User: Which surface of the hydrogenase maturation factor HypC, from Pseudomonadota, does this antibody Fv cover?

Target: MCLAVPGRILSLTGDDPLRRVGRVDFGGVVKEINLAFTPQARVGDHVLAHVGFAISVIDPAEARAILRQLQDLDGARHTP

Starting heavy and light chains: VH: EVQLVESGGGVVQPGGSLRLSCVASGFTVSKSYINWVRQAPGKGLEWVAFVQGDPGDSYYAESVRGRFTISRDDSKNTVFLQMDSLRPEDTAIYYCAKLTIRRIGLLAGIFFQHWGQGTLVTVSS VL: QSALTQPASVSGSPGQSITISCTGTTSDGGGLAIVSWYQQHPGKAPKAIIFDVSLRPSGISNRFSGSKFGNTASLTISGLQAEDEADYYCAALSSDVSWLFGGGTKVTVL

Computed backbone of the complex, before any changes:
Amino acid sequence: MCLAVPGRILSLTGDDPLRRVGRVDFGGVVKEINLAFTPQARVGDHVLAHVGFAISVIDPAEARAILRQLQDLDGARHTP
Amino acid sequence: EVQLVESGGGVVQPGGSLRLSCVASGFTVSKSYINWVRQAPGKGLEWVAFVQGDPGDSYYAESVRGRFTISRDDSKNTVFLQMDSLRPEDTAIYYCAKLTIRRIGLLAGIFFQHWGQGTLVTVSS
Amino acid sequence: QSALTQPASVSGSPGQSITISCTGTTSDGGGLAIVSWYQQHPGKAPKAIIFDVSLRPSGISNRFSGSKFGNTASLTISGLQAEDEADYYCAALSSDVSWLFGGGTKVTVL
Repeated sequence: MCLAVPGRILSLTGDDPLRRVGRVDFGGVVKEINLAFTPQARVGDHVLAHVGFAISVIDPAEARAILRQLQDLDGARHTP
Repeated sequence: EVQLVESGGGVVQPGGSLRLSCVASGFTVSKSYINWVRQAPGKGLEWVAFVQGDPGDSYYAESVRGRFTISRDDSKNTVFLQMDSLRPEDTAIYYCAKLTIRRIGLLAGIFFQHWGQGTLVTVSS
Repeated sequence: QSALTQPASVSGSPGQSITISCTGTTSDGGGLAIVSWYQQHPGKAPKAIIFDVSLRPSGISNRFSGSKFGNTASLTISGLQAEDEADYYCAALSSDVSWLFGGGTKVTVL
């Protein structure tokens, strides 16, 4: 199952518009994410990331809601 | 209903130029990711070029870089492929394809969901 | 820069299952993370049948399924029917925002 995970853009790498990459924080884990499909994304924005690509810019409330849903799925697996 | 209609194909000599059009309906090209994909006679599919939604940066396959230019006219909801310095190897059916970036619950996908019927370009002396 | 290798042809009898492989690496040496499959009948435009390795677009029969192990994606057609006779292409998105297509597989229903 390939999930889309929210993260927050900390910085943008390089000025090349053809290879736009951001450093994205996923709750303390920072990964490089390709921003070619979210050309409007800026430092501080939340993005929904899928397999190394940002697919949309989302607001902070939506990011929290998605993270809650992901936690509920993990919790359901562990609940006795 | 999403539709893409290509036009502008024809027969041209090597070194010539053609401009292909892709007229879109059912969606806005400036908020979409439109690609050109070509297929030489009896051969497979080859990705050619891609234009982003706003701000509209362009990406090209190495085989066409410097010879082809993808652009769009948002007022006509149309994407163009300007093809210069054409070679016999550019002979193909050229398809306009819309890349879909979809979110279904917690799942996501990226694929060519909508295709036109293509326009034939023949480069021959 | 990477190539996607598919068998040139695969055949089966009505009612059988067949599998088409798609093997390759992205330019960064990674696996096939974003893979889609396209069906093309003669004289027609391609049609998406599988996206993101294993998901089906609306209106695509559940006879079509996809999977991936390592650097090989697979398309399986179960309950093979005459209308499945077509060319099939895998496609992958590489990290440099370029798309690669496999060479295509002709499926013949015997």

Expert: It covers a largely hydrophobic patch comprising the loop around Ala36, Phe37 and Pro39, strand residues including His50, Phe53 and Ile55, the N-terminus, and a helix running through Glu62 to Leu73. Antibody residues carry H: or L: for the heavy or light chain, target residues have no prefix, and numbering is sequential along each chain. All structures and binding outcomes here are computed predictions, not measurements.

User: Would H:Tyr33 to His with H:Gln52 to Asn bind more weakly than the starting design, or more strongly?

Expert: More strongly, the prediction says, so this mutant becomes the working design. In CDR-H1, histidine keeps tyrosine's packing against Phe37 and its hydrogen bond to that residue's backbone. In CDR-H2, asparagine likewise keeps the bond to the Ala36 backbone and the contact with Pro39. Smaller side chains may fit this loop more comfortably, but the unchanged contacts leave the gain unexplained.

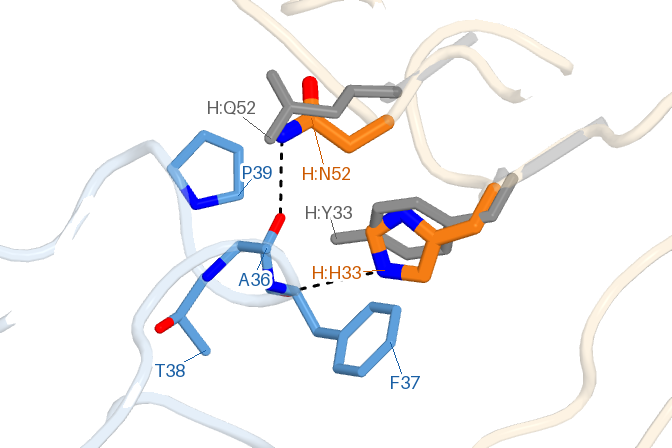
H:Tyr33 to His and H:Gln52 to Asn beside Ala36, Phe37 and Pro39, with old side chains gray, new ones orange and target residues blue. Each close-up shows one of several predicted models, with close polar atoms joined by dashes; the discussion ignores those that don't recur across predictions.

User: My colleague thinks H:Asn52 to Tyr with H:Gly53 to Leu binds more poorly than the working design. Is that true?

Expert: Yes, the prediction agrees, and both are dropped. Tyrosine lies against Phe37 and Pro39 but gives up the hydrogen bond to Ala36. Leucine reaches Pro39 and Gln40, where glycine only grazed Pro39, while H:Pro55 loses its hold on that proline. The added bulk seems a poor trade for the backbone bond.

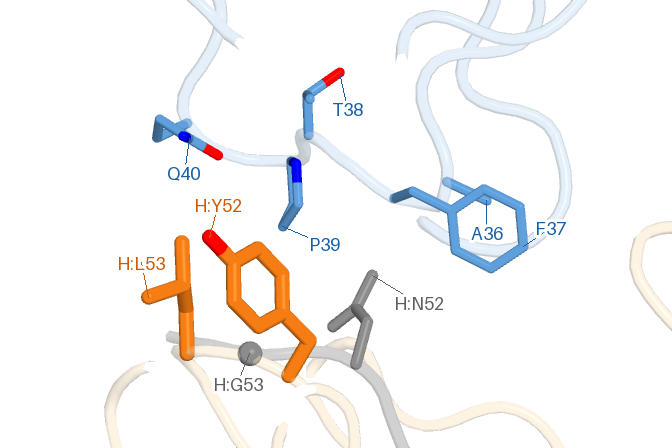
H:Asn52 to Tyr and H:Gly53 to Leu near Ala36, Phe37, Pro39 and Gln40.

User: What would you expect from H:Ile101 to Phe with L:Val97 to Ala?

Expert: Expect roughly unchanged binding, so the working design stays. Phenylalanine in CDR-H3 meets Phe37 and Ile55 just as isoleucine does. In CDR-L3, alanine only brushes the surface where valine rested on Ala36 and Phe37. Both changes may be tolerated, or their effects may cancel.

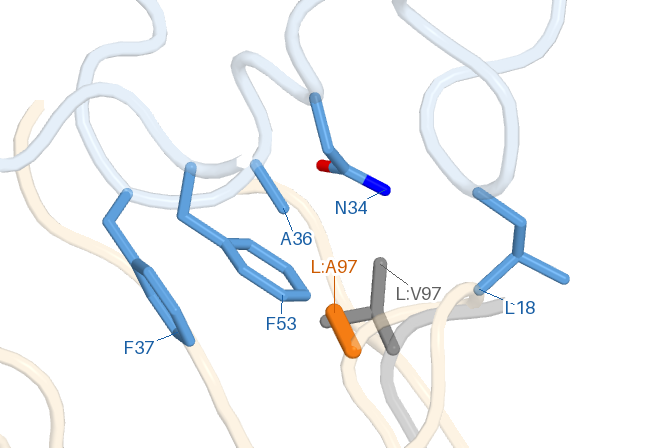
L:Val97 to Ala near Asn34, Ala36, Phe37 and Phe53.

User: Does H:Leu106 to Phe with H:Ala108 to Phe damage the interface?

Expert: Yes, predicted binding suffers, and neither is kept. H:Phe106 retains the backbone pairing with Ala4 and adds Leu3 and Leu73 to its contacts with Gln69 and Leu70. H:Phe108 spreads onto Ala4, Leu48 and Ile55, but its backbone no longer bonds to His50. The H:Ile110 contact with His50 and the L:Ser95 bond to Asn34 also disappear, suggesting that the rings shift the antibody's seating.

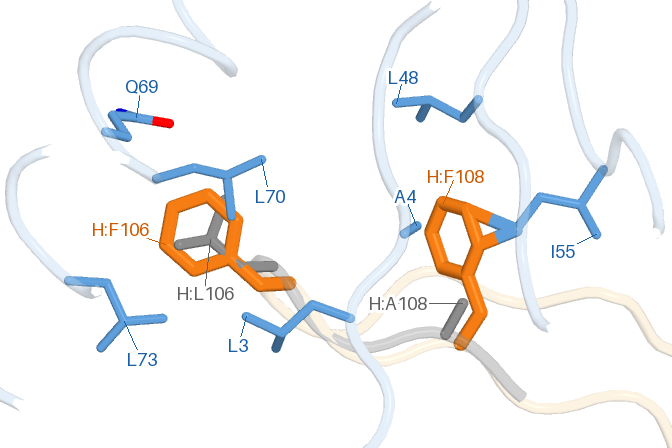
H:Leu106 to Phe and H:Ala108 to Phe among Leu3, Ala4, Leu48, Ile55, Leu70 and Leu73.

User: Does H:Leu99 to Arg with L:Asp52 to Glu make a better or a worse binder?

Expert: A much worse one, as modelled, so both are discarded. Arginine still touches Phe37, and the glutamate in CDR-L2 still bonds to His50. However, H:Ile101 loses Phe37, H:Ile110 loses His50, and L:Val97 trades Ala36 for Phe53. Placing a charge in the hydrophobic cluster around Phe37 is a plausible cause, though the longer glutamate could contribute.

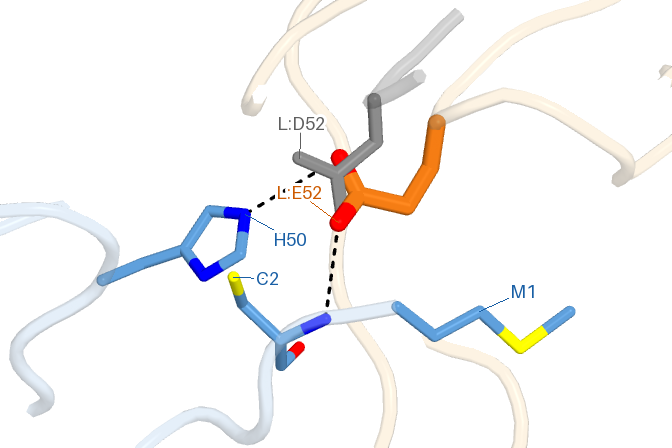
L:Asp52 to Glu near Met1, Cys2 and His50.

User: Does H:Phe112 to Leu with L:Val97 to Ala sacrifice binding strength?

Expert: No, predicted strength improves, and this becomes the working design. Neither residue at H:112 makes lasting contact with the target, and L:Ala97 keeps Phe37 while releasing Ala36. The same alanine brings no gain alongside H:Phe101, so H:Leu112 may help indirectly, perhaps by adjusting the base of CDR-H3. The contacts cannot settle that.

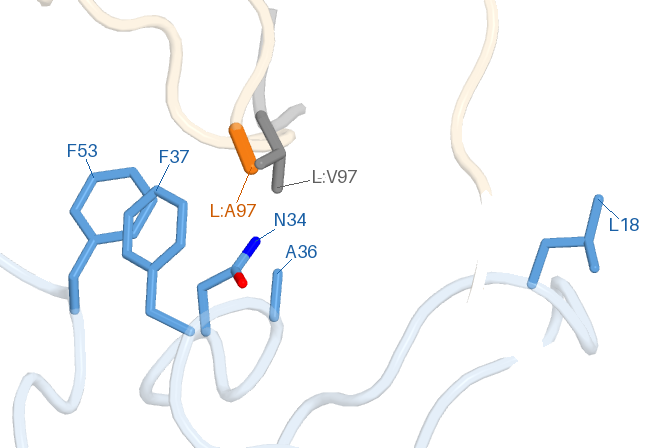
L:Val97 to Ala beside Asn34, Ala36, Phe37 and Phe53.

User: Would H:Pro55 to Gly with H:Leu107 to Gly bind more weakly or more strongly?

Expert: More strongly, by the prediction, and both join the working design. Proline's packing on Pro39 and leucine's on Met1 and Leu3 give way to glancing contacts, and H:Ile110 leaves Phe37. Meanwhile H:Leu106 gains Leu73 on the helix. Glycine allows backbone shapes that other residues resist, so the loops may settle better, though either mutation could be responsible.

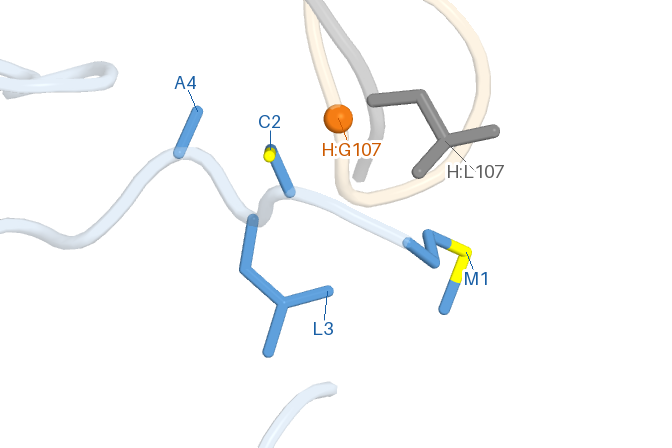
H:Leu107 to Gly beside Met1, Cys2, Leu3 and Ala4.

User: Is my colleague correct that H:Asn52 to Gly with H:Ile110 to Lys binds more poorly?

Expert: Yes, predicted binding is far poorer, and the working design stands. This mutant has no reliable modelled placement, so its contacts are unknown. Glycine lacks the amide that bonds to Ala36, and lysine puts a charge where isoleucine rests against His50. Either could plausibly be costly.

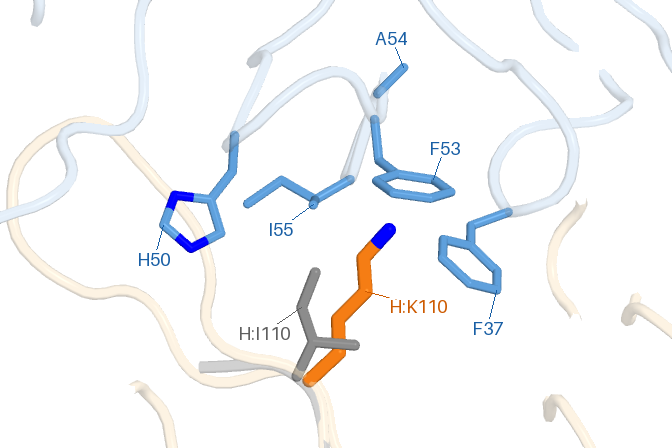
H:Ile110 to Lys, overlaid on the earlier design's pose, near Phe37, His50, Phe53 and Ile55.

User: What should I expect from H:Asp54 to Leu with L:Ser95 to Thr?

Expert: Expect about the same binding, so neither is adopted. H:54 only skims Pro39 and Gln40, whether acidic or hydrophobic. L:95 bonds to Asn34 through its backbone, which threonine does as readily as serine.

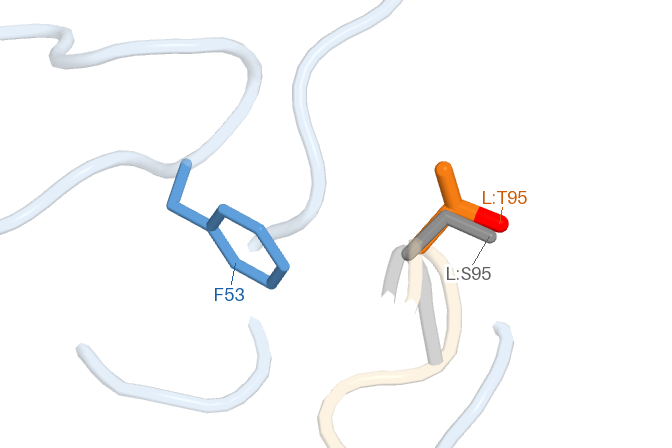
L:Ser95 to Thr near Phe53.

User: Can you tell me whether H:Leu99 to Phe with H:Ala108 to Phe harms the interface?

Expert: Yes, predicted binding falls sharply, and both are set aside. H:Phe99 still contacts Phe37, and H:Phe108 adds Ala4, Leu48 and Ile55 while keeping the bond to His50. But H:His33 loses its bond to Phe37, and H:Arg103 loses both Leu48 and its salt bridge with Glu62. The larger rings appear to crowd out their neighbours.

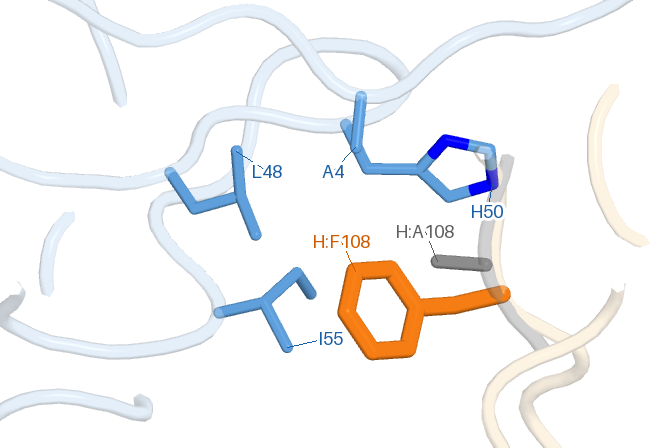
H:Ala108 to Phe among Ala4, Leu48, His50 and Ile55.

User: Is the binder better or worse with H:Ser58 to Ala and H:Phe111 to Tyr?

Expert: Neither; its predicted binding stays comparable, and the working design is unchanged. H:58 loses a faint contact with Leu18, while H:111 has no persistent target contact either way. H:Tyr59 picks up packing and a hydrogen bond at Pro17, without evident benefit.

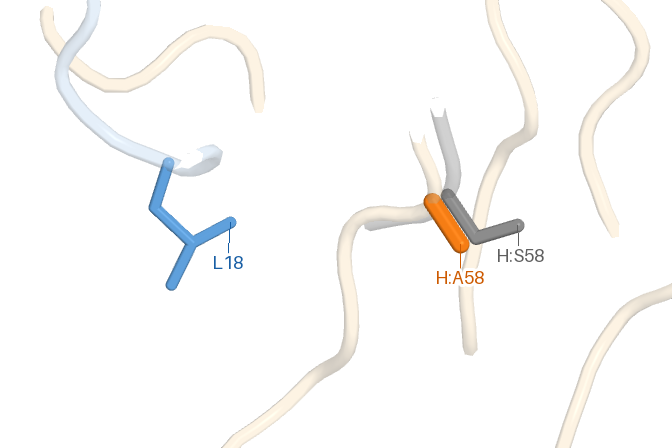
H:Ser58 to Ala near Leu18.

User: Does H:Gly53 to Val with H:Arg103 to Trp cost binding strength?

Expert: Yes, a great deal in the prediction, so neither is carried forward. Valine presses on Pro39, which glycine scarcely reaches. Tryptophan preserves the Leu48 contact but cannot replace arginine's salt bridge with Glu62. That lost charge pair is a likely factor, although both mutants that enlarge H:53 fare worse.

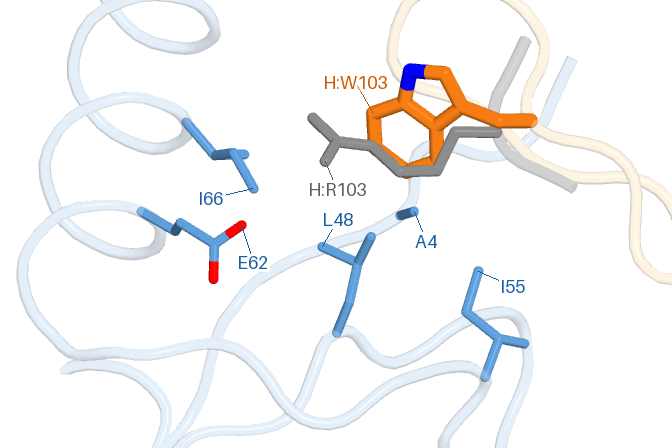
H:Arg103 to Trp near Leu48, Ile55, Glu62 and Ile66.

User: Would H:Asn52 to Arg with H:Gly107 to Leu bind more weakly or more strongly?

Expert: Far more weakly, as computed, and both are dropped. Arginine keeps the Ala36 bond and Pro39 contact, adds a bond to the Pro17 backbone and reaches Leu18. The restored leucine meets Leu3. Yet H:Phe50 loses Phe37 and H:Tyr59 loses Ala36, so the long arginine may be displacing its neighbours. Undoing the glycine may matter too.

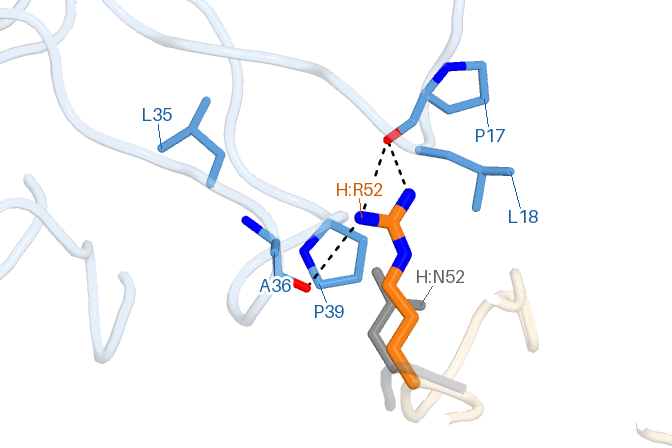
H:Asn52 to Arg near Pro17, Leu18, Ala36 and Pro39.

User: My colleague expects poorer binding from H:Ala108 to Thr with H:Ile110 to Gln. Does that hold?

Expert: Yes, the predicted loss is large, and the working design remains. Threonine keeps the His50 interactions, adds a backbone bond with Cys2 and touches Ala4 and Ile55. Glutamine replaces isoleucine's packing against His50 with a hydrogen bond and also meets Ile55. The contacts alone don't explain the loss, but burying polar groups here may cost more in shed water than the new bonds repay.

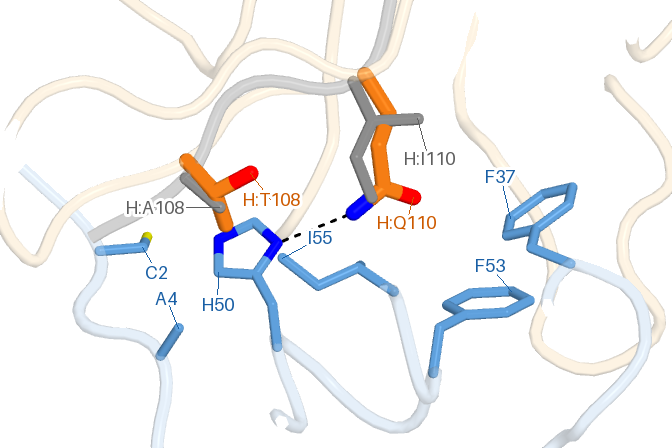
H:Ala108 to Thr and H:Ile110 to Gln near Cys2, Ala4, His50 and Ile55.

User: What would you expect from H:Gly55 to Met with H:Ala108 to Phe?

Expert: Expect weaker binding, so neither is kept. Methionine makes firmer contact with Pro39, and H:Phe108 again reaches Ala4, Leu48 and Ile55 while bonding to His50. H:Arg103 again loses Leu48 and Glu62, and H:Leu106 exchanges Leu70 for Leu3. The recurrence suggests that the ring disturbs CDR-H3, although it is never tested alone.

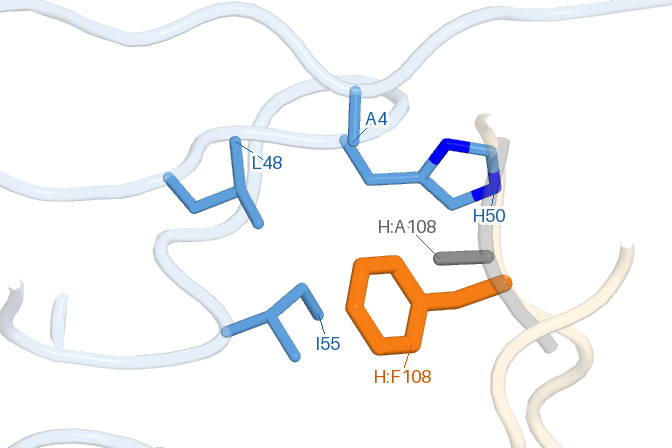
H:Ala108 to Phe beside Ala4, Leu48, His50 and Ile55.

User: Which design comes out best overall?

Expert: The one carrying H:Tyr33 to His, H:Gln52 to Asn, H:Pro55 to Gly, H:Leu107 to Gly, H:Phe112 to Leu and L:Val97 to Ala. It is predicted to bind far better than the start, with a confidently modelled interface.

Its sequence: VH: EVQLVESGGGVVQPGGSLRLSCVASGFTVSKSHINWVRQAPGKGLEWVAFVNGDGGDSYYAESVRGRFTISRDDSKNTVFLQMDSLRPEDTAIYYCAKLTIRRIGLGAGIFLQHWGQGTLVTVSS VL: QSALTQPASVSGSPGQSITISCTGTTSDGGGLAIVSWYQQHPGKAPKAIIFDVSLRPSGISNRFSGSKFGNTASLTISGLQAEDEADYYCAALSSDASWLFGGGTKVTVL

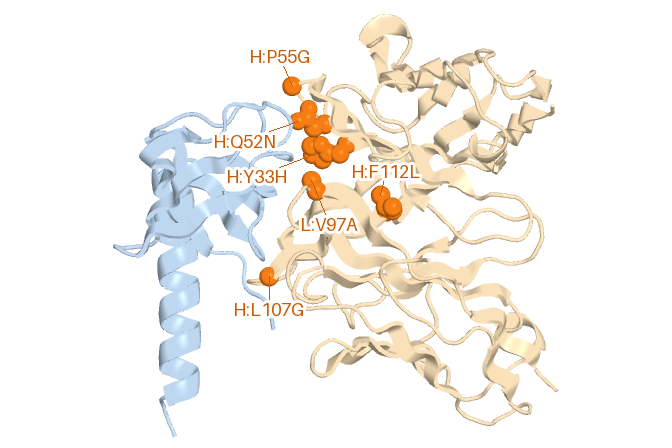
The whole final complex, with the target pale blue, the binder pale orange and side chains that differ from the start as orange spheres.

User: What does this target want from a binder?

Expert: The predictions favor a close, uncharged surround for Phe37, supplied by H:His33, H:Phe50, H:Leu99, H:Ile101, L:Leu93 and L:Ala97. They favor compact hydrogen-bonding side chains at H:33 and H:52 to meet that loop's backbone, with H:Tyr59 covering Leu18 and Ala36. His50 is held by a small H:Ala108, a hydrophobic H:Ile110 and the hydrogen bond from L:Asp52, while L:Ala33 and L:Ile34 cover Val51. On the helix, H:Arg103 supplies a positive charge for Glu62, and H:Leu106 a nonpolar partner for Leu70 and Leu73. Glycine is favored at H:53, H:55 and H:107.

Because the mutations come in pairs, individual assignments remain inferences. The predictions argue against enlarging H:52, H:53 or H:108, stripping the side chain from H:52, placing charge or an aromatic ring at H:99, making H:110 polar, and giving up the Glu62 salt bridge. Every retained mutation makes a side chain smaller, whereas bulk that adds contacts often displaces existing ones.